# Mutating a nanobody against deoxyhypusine hydroxylase

The target was deoxyhypusine hydroxylase from Pentapetalae, possibly a single domain of the protein.

Target sequence: MGSLDAATTTESGSNIEQFLGDRLLDRTLPISERFRALFSLRNLKGSAPRNALIHAIRDSSNLLAHEAAFALGQMQDYEAIPALAAVLNDLSLHPIVRHEAAEALGAIGLESSVPLLKNSLL

Starting nanobody, numbered sequentially along the chain: QVQLVESGGGLVQAGGSLRLSCAASGRTFDTYDMAWFRQAPGKEREFVAAVLWNGKTHYADSVKGRFTISRDNAKNTVFLQMNSLKPEDTAVYYCAAGYSYESPRNPSDYKYWGQGTQVTVSS

Predicted structure:
Amino acid sequence: MGSLDAATTTESGSNIEQFLGDRLLDRTLPISERFRALFSLRNLKGSAPRNALIHAIRDSSNLLAHEAAFALGQMQDYEAIPALAAVLNDLSLHPIVRHEAAEALGAIGLESSVPLLKNSLL
Amino acid sequence: QVQLVESGGGLVQAGGSLRLSCAASGRTFDTYDMAWFRQAPGKEREFVAAVLWNGKTHYADSVKGRFTISRDNAKNTVFLQMNSLKPEDTAVYYCAAGYSYESPRNPSDYKYWGQGTQVTVSS
């Protein structure tokens, strides 16, 4: 029985993801704190980190938005594809952000060919 | 691409209640911010309520305390519970989906729209 009744395990992890997402999207915070949240979120998996980063692509800071798109490509989460495509097709967004969305789509779409290219040195 | 279909509109007497539903099709419903807007004849479309991807809600001052927005990500559905209805609530109600970064009240941030459902509140 003991003190091992840890009722706060997985839910604590979910709470940190929610906290980081809230900080990333809080425009009242210094940009450096928003970037810190971004870099933490890109090392996590699941819908909360993905959705926070998807919303950050549309931030007024082009650098933050660019890094959010880059992070989604690194995370290889295929569920981000529709959101990245929407960014690419939104002509009101800065070209650097749209370009990075295209790169992220390419990174997610390169499933079987990347290992062959790396191994064979074509 | 998301397709949105509203239902639950109708005629109701002042003081009554209605519950609007918005069924969304397509993948990744949980990534979108969802909102209700309304438009009465001869007036501009106005914001009613939003529920963001993370569950946060926003309300127009005119409906605060009377209307409740909610979402069910498992059923790809957004609801608007409307209580204490007034004749000035009469309008076509539209469901909208998008990425509403800084201002969930701005219709330009919502890329997908339903066709609307009529709500008529008689005195």

Nothing here was measured: all structures and effects on binding are computational predictions.

## 1. Asp33 to Glu

The affinity of the Asp33 to Glu variant was estimated to be far lower than that of the starting design. In the nanobody's CDR1 loop, Asp33 had rested against the target's His55 and formed a hydrogen bond with it. With Glu, the complex could not be modelled reliably. Because the charge was unchanged, the extra methylene group may have carried the carboxylate beyond the position that suited the histidine. The starting design remained the current lead.

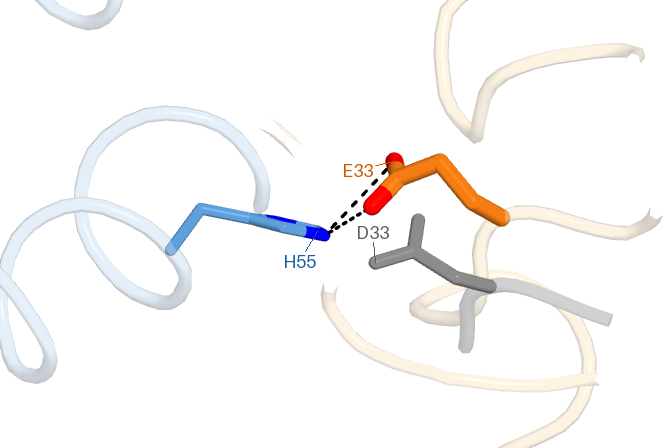
Asp33 to Glu beside target His55, with the old side chain in gray, the new one in orange and target residues in blue. In every panel, a dashed line is a polar contact in that particular model; the text follows the consensus of the predictions, so the two can differ.

## 2. Tyr99 to His

For binding to the target, Tyr99 to His in CDR3 was predicted to be highly detrimental. The tyrosine had lain against target Ile54, His55 and Arg58, all on one helix, and no dependable pose emerged for the variant. Histidine is also aromatic, but its smaller, more polar ring probably covered this surface less well. Tyr99 was kept.

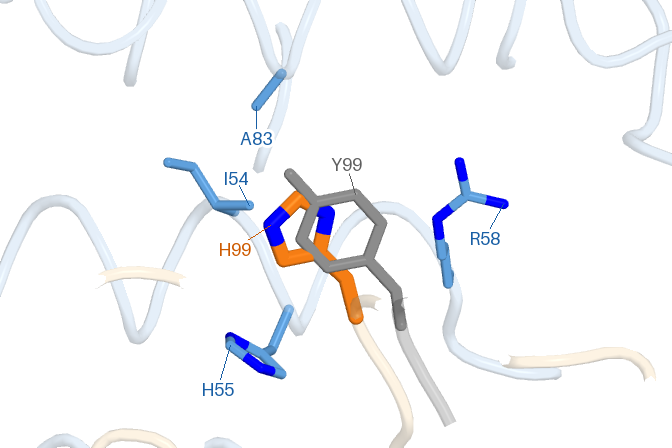
Tyr99 to His, with target Ile54, His55, Arg58 and Ala83.

## 3. Glu102 to Gly

The predicted effect of Glu102 to Gly was to reduce binding. This CDR3 glutamate had leaned on Arg27, in a loop of the target, and formed a salt bridge with it. The variant's placement on the target was uncertain. Glycine removes the side chain and loosens the backbone, and either change could have been responsible. The mutation was discarded.

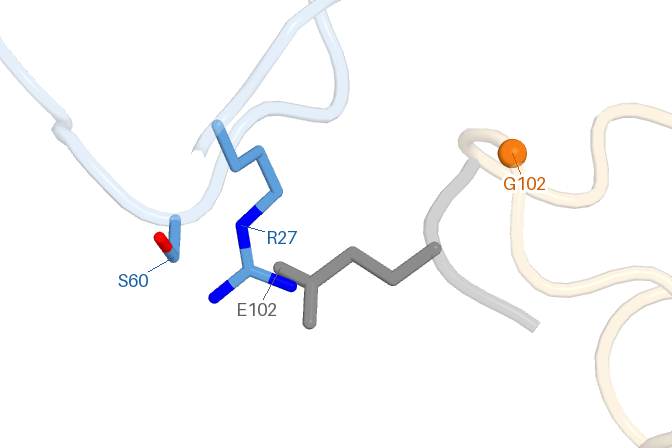
Glu102 to Gly, overlaid on the earlier design's pose, with target Arg27 and Ser60.

## 4. Asp33 to Pro

The Asp33 to Pro variant was expected to bind much more weakly than the current lead. Like Glu, Pro gave no trustworthy model of the complex. Its side chain cannot reproduce the hydrogen bond to target His55, and its ring constrains the backbone. Together, the two mutations suggested that this position needed a polar group at just the reach of aspartate, which was retained.

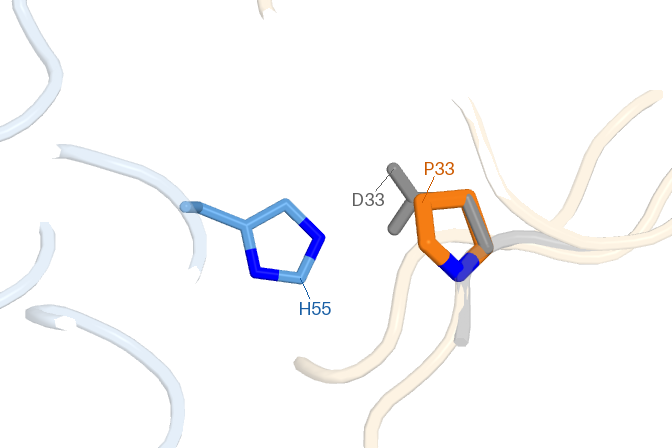
Asp33 to Pro, overlaid on the earlier design's pose, with target His55.

## 5. Thr31 to Ser

In the model, Thr31 to Ser in CDR1 was beneficial for binding. Threonine had pressed against target Asn51 and Ile54, whereas serine only grazed these residues and His55. In CDR3, the nanobody's Tyr101 also exchanged its contact with target Arg58 for one with Leu25. Removing a methyl group may have eased crowding against the helix and let the loops settle differently. This variant became the current lead.

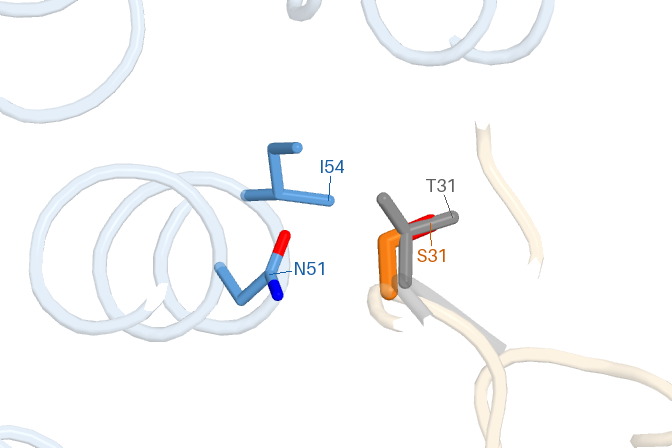
Thr31 to Ser, with target Asn51 and Ile54.

## 6. Arg27 to Val

Mutating the nanobody's own Arg27 to Val sharply reduced predicted binding. In the current lead, this CDR1 arginine formed a salt bridge with target Glu79, but valine made no lasting contact with the target. A short hydrocarbon side chain has neither the reach nor the charge to engage that carboxylate, which probably accounted for the loss. Arg27 stayed.

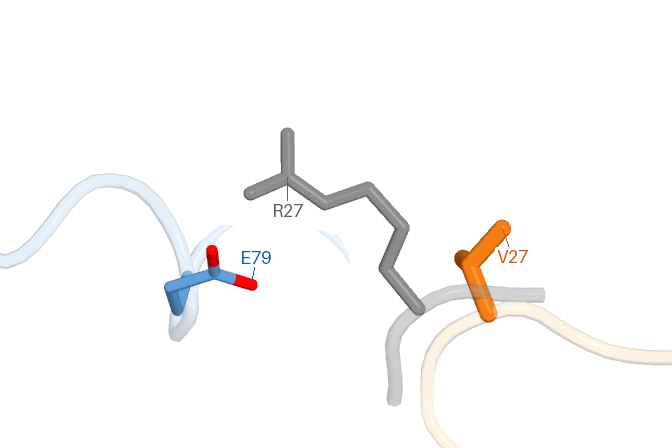
Nanobody Arg27 to Val, with target Glu79.

## 7. Ser31 to Asn

The estimated affinity of the Ser31 to Asn variant fell far below that of the current lead. Where serine had only brushed the target, asparagine sat against Asn51 and Ile54 and formed hydrogen bonds to Arg50 and the backbone of Glu79.

These added contacts did not explain the outcome. Since Ser was favored over both Thr and Asn, one plausible reading was that space here was tight, and that fitting a larger group cost more than its contacts repaid. Ser31 was retained.

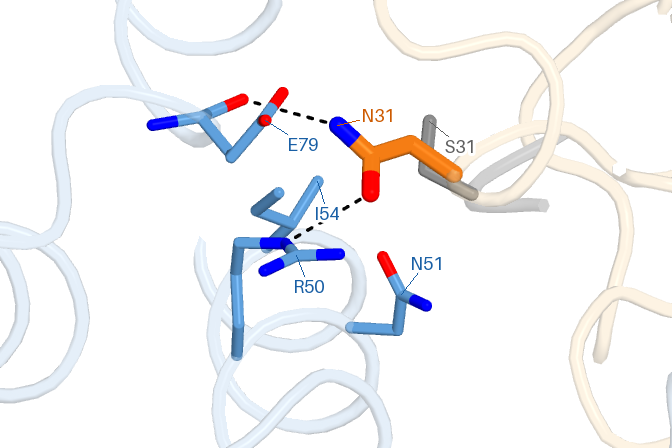
Ser31 to Asn, with target Arg50, Asn51, Ile54 and Glu79.

## 8. Lys56 to Leu

Lys56 to Leu, in CDR2, was computed to be very harmful to binding. Lysine had formed a salt bridge with target Asp22, and the leucine variant could not be placed on the target with confidence. The mutation presumably left an acidic group without its partner and offered only a nonpolar surface in return. The current lead was unchanged.

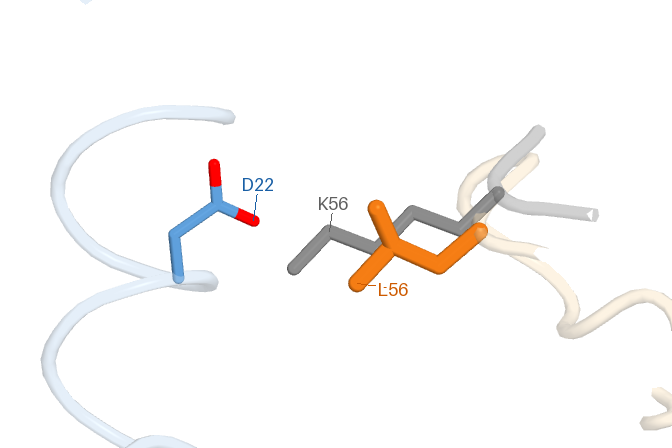
Lys56 to Leu, with target Asp22.

## 9. Thr28 to Ala

What Thr28 to Ala did, according to the prediction, was boost binding. The CDR1 threonine had touched target Pro82, while alanine had no consistent contact in this model. The contacts alone therefore gave no reason for the gain, although a small nonpolar group may have been easier to accommodate near the proline ring than a branched, polar one. Ala28 joined Ser31 in the current lead.

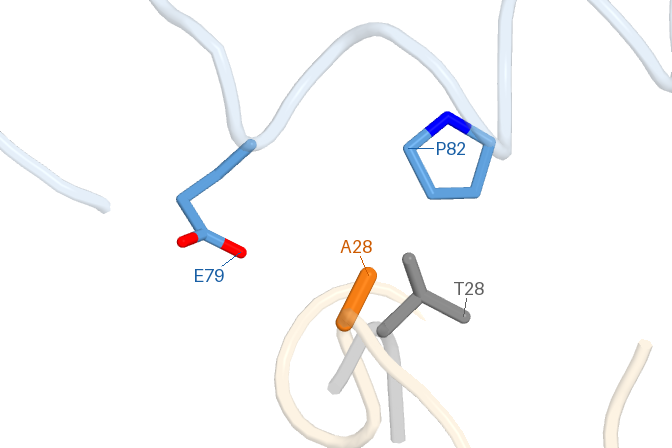
Thr28 to Ala, with target Glu79 and Pro82.

## 10. Tyr99 to Asp

The Tyr99 to Asp variant was estimated to have much lower affinity than the current lead. By this stage, the tyrosine contacted target Ala83 as well as Ile54, His55 and Arg58. Aspartate yielded no credible pose, even though it could in principle pair with an arginine. As with His, the likely problem was the loss of a broad ring over a partly nonpolar surface. Tyr99 was again kept.

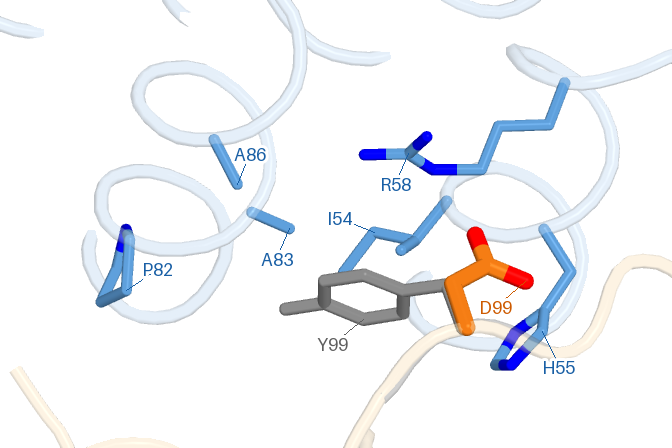
Tyr99 to Asp, overlaid on the earlier design's pose, with target Ile54, His55, Arg58, Pro82, Ala83 and Ala86.

## 11. Tyr101 to Arg

For binding, Tyr101 to Arg in CDR3 was predicted to be favorable. Tyrosine had contacted target Leu25 and His55; arginine instead lay along Arg58 and formed a hydrogen bond to Ser92, in a target loop. Hydrogen bonds also appeared elsewhere, from nanobody Arg27 to the backbone of target Tyr78 and from nanobody Trp53 to target His55.

The long, flexible side chain apparently reached a new polar partner, though the gain may also have come from better seating of the other loops. The variant became the current lead.

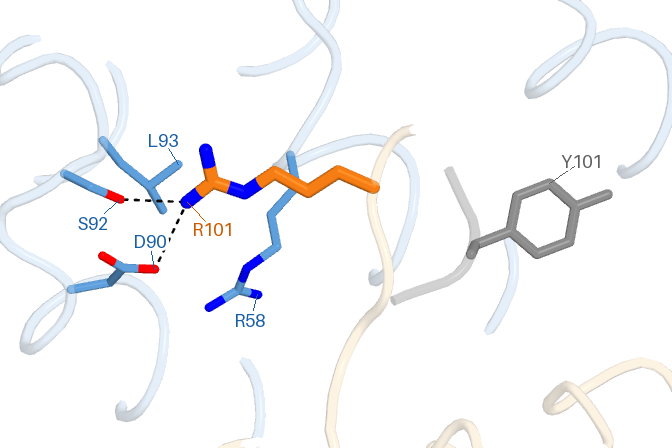
Tyr101 to Arg, with the old binder overlaid on the new pose and target Arg58, Asp90, Ser92 and Leu93 shown.

## 12. Asp30 to His

The modelled effect of Asp30 to His was a steep drop in binding. This CDR1 aspartate had formed a salt bridge with target Arg50 and a backbone hydrogen bond to Asn51. Histidine kept the backbone bond and added another hydrogen bond to Asn51, but lost the salt bridge. Nanobody Arg27 also lost its contacts with target Pro82 and the Tyr78 backbone, suggesting that the bulkier ring disturbed the loop. The mutation was not carried forward.

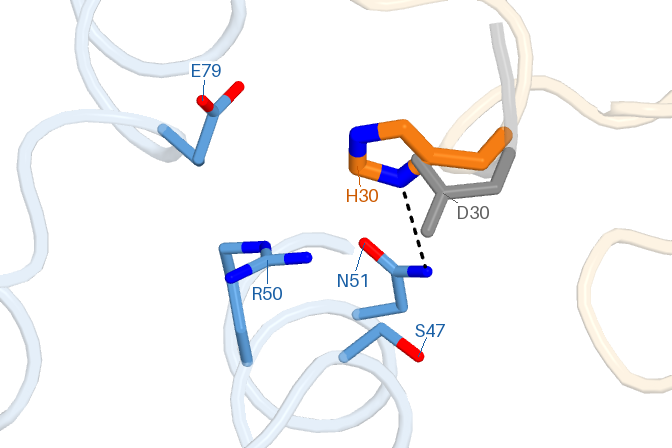
Asp30 to His, with target Ser47, Arg50, Asn51 and Glu79.

## 13. Asp30 to Asn

The affinity of the Asp30 to Asn variant was predicted to be lower than that of the current lead. Like histidine, asparagine hydrogen-bonded to target Asn51 and preserved the backbone bond, but could not form the salt bridge with Arg50. Asn is nearly the same shape as Asp, so the comparison pointed to the negative charge itself as valuable. The better size match may explain why the penalty was milder than with His. Asp30 was retained.

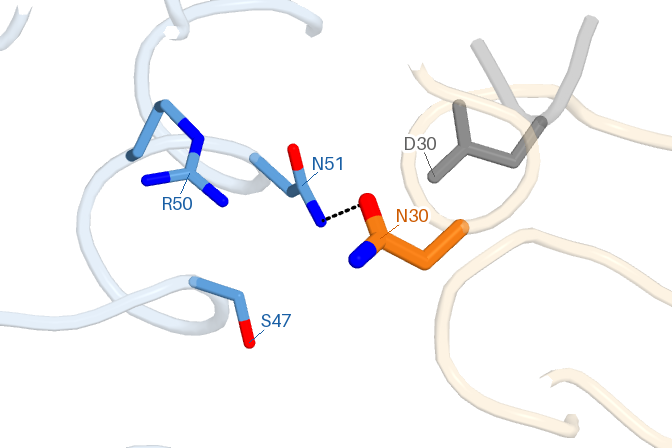
Asp30 to Asn, with target Ser47, Arg50 and Asn51.

## 14. Asn54 to Ile

Asn54 to Ile in CDR2 was expected to be strongly detrimental to binding. Asparagine had only skimmed target Asp22, and isoleucine made similarly faint contact with Gln18 and Asp22.

The larger changes were in CDR1: Asp33 lost both its hydrogen bond and its packing with target His55, and Ala28 lost a contact it made with target Pro82 in the current lead. A new backbone hydrogen bond from Ser31 to His55 evidently did not compensate. A branched, nonpolar residue may have altered the CDR2 turn and shifted the nanobody. Asn54 stayed.

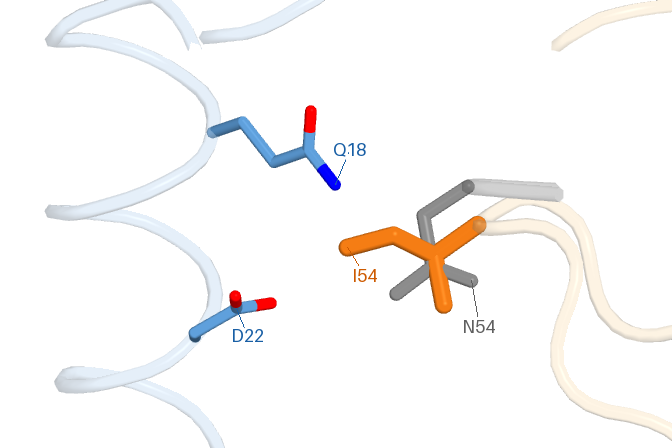
Nanobody Asn54 to Ile, with target Gln18 and Asp22.

## 15. Trp53 to Thr

Trp53 to Thr greatly weakened binding in the prediction. The CDR2 tryptophan had nestled against target Leu25, Asn51, Ala52 and His55, with a hydrogen bond to the histidine. No convincing complex was obtained with threonine, which was probably far too small to span the surface that the indole had covered. The mutation was discarded.

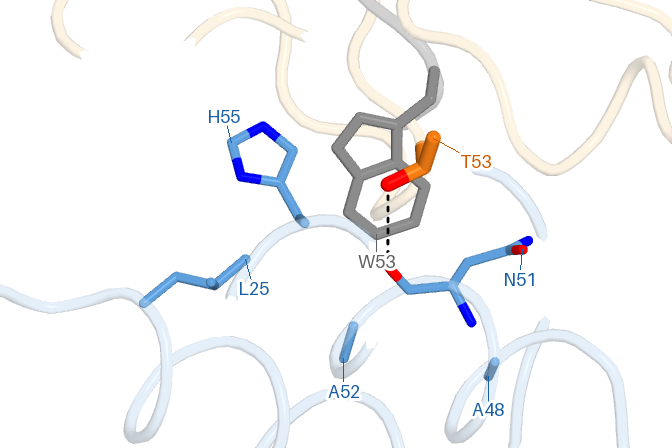
Trp53 to Thr, with target Leu25, Ala48, Asn51, Ala52 and His55.

## 16. Arg27 to Tyr

The nanobody variant carrying Arg27 to Tyr had a lower estimated affinity than the current lead. Tyrosine preserved the arginine's contact with target Pro82, but gave up the salt bridge to Glu79 and the hydrogen bond to the Tyr78 backbone. As with Val, losing the positive charge was the likely cause. The remaining contact may have softened the penalty, although Val had been tested in an earlier lead. Arg27 was kept.

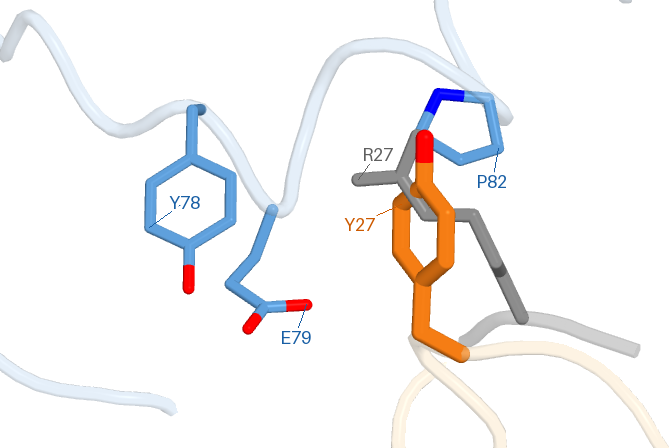
Nanobody Arg27 to Tyr, with target Tyr78, Glu79 and Pro82.

## 17. Ser100 to Lys

For binding, Ser100 to Lys in CDR3 was computed to be unfavorable. Serine had made only glancing contact with target His55, and lysine found no stable partner. Meanwhile, nanobody Asp33 no longer packed against His55, and Glu102 lost its packing against the target's Arg27. The long, charged side chain seemed to unsettle nearby interactions without adding any of its own, so Ser100 was retained.

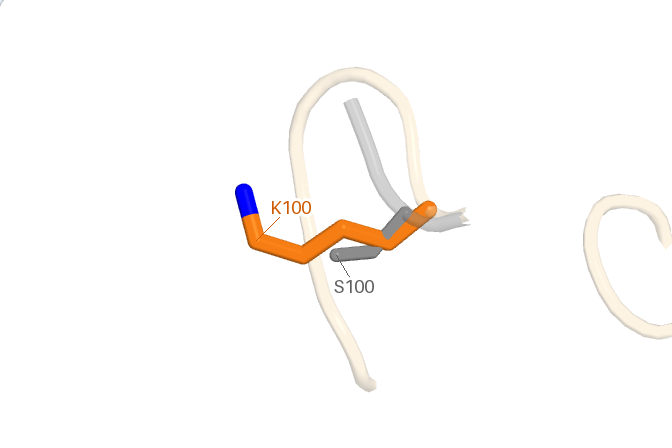
Ser100 to Lys, with no target residue close enough to be drawn.

## The final design

The best design was the lead established with variant 11, which combined Thr28 to Ala, Thr31 to Ser and Tyr101 to Arg. It was predicted to bind far better than the starting nanobody, and its interface was modelled with confidence.

Final sequence: QVQLVESGGGLVQAGGSLRLSCAASGRAFDSYDMAWFRQAPGKEREFVAAVLWNGKTHYADSVKGRFTISRDNAKNTVFLQMNSLKPEDTAVYYCAAGYSRESPRNPSDYKYWGQGTQVTVSS

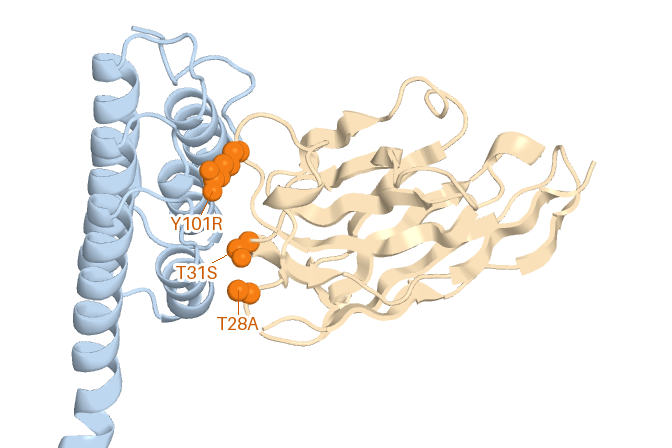
The whole final complex, with the target in pale blue, the nanobody in pale orange and side chains that differ from the start as orange spheres.

## What the target wants from a binder

The predictions favored large aromatic side chains against the target helix that carries His55. Nanobody Trp53 covered target Leu25, Asn51, Ala52 and His55, while Tyr99 covered Ile54, His55, Arg58 and Ala83. A short acid, nanobody Asp33, supplied a hydrogen bond to the same histidine.

Around this core, they favored complementary charges: nanobody Arg27 for target Glu79, Asp30 for target Arg50, and Lys56 for target Asp22. In CDR3, Arg was preferred to Tyr at position 101, where it reached target Ser92. Glu was preferred to Gly at position 102, although the final model showed it resting against target Arg27 without the original salt bridge.

Small residues were favored at nanobody positions 28 (Ala), 31 (Ser) and 100 (Ser), and Asn was preferred to Ile at position 54. The changes to avoid, on these predictions, were shrinking the aromatic anchors, neutralizing the paired charges, lengthening or removing the acid at position 33, and adding bulk where the nanobody only grazed the target, even when that bulk brought new contacts.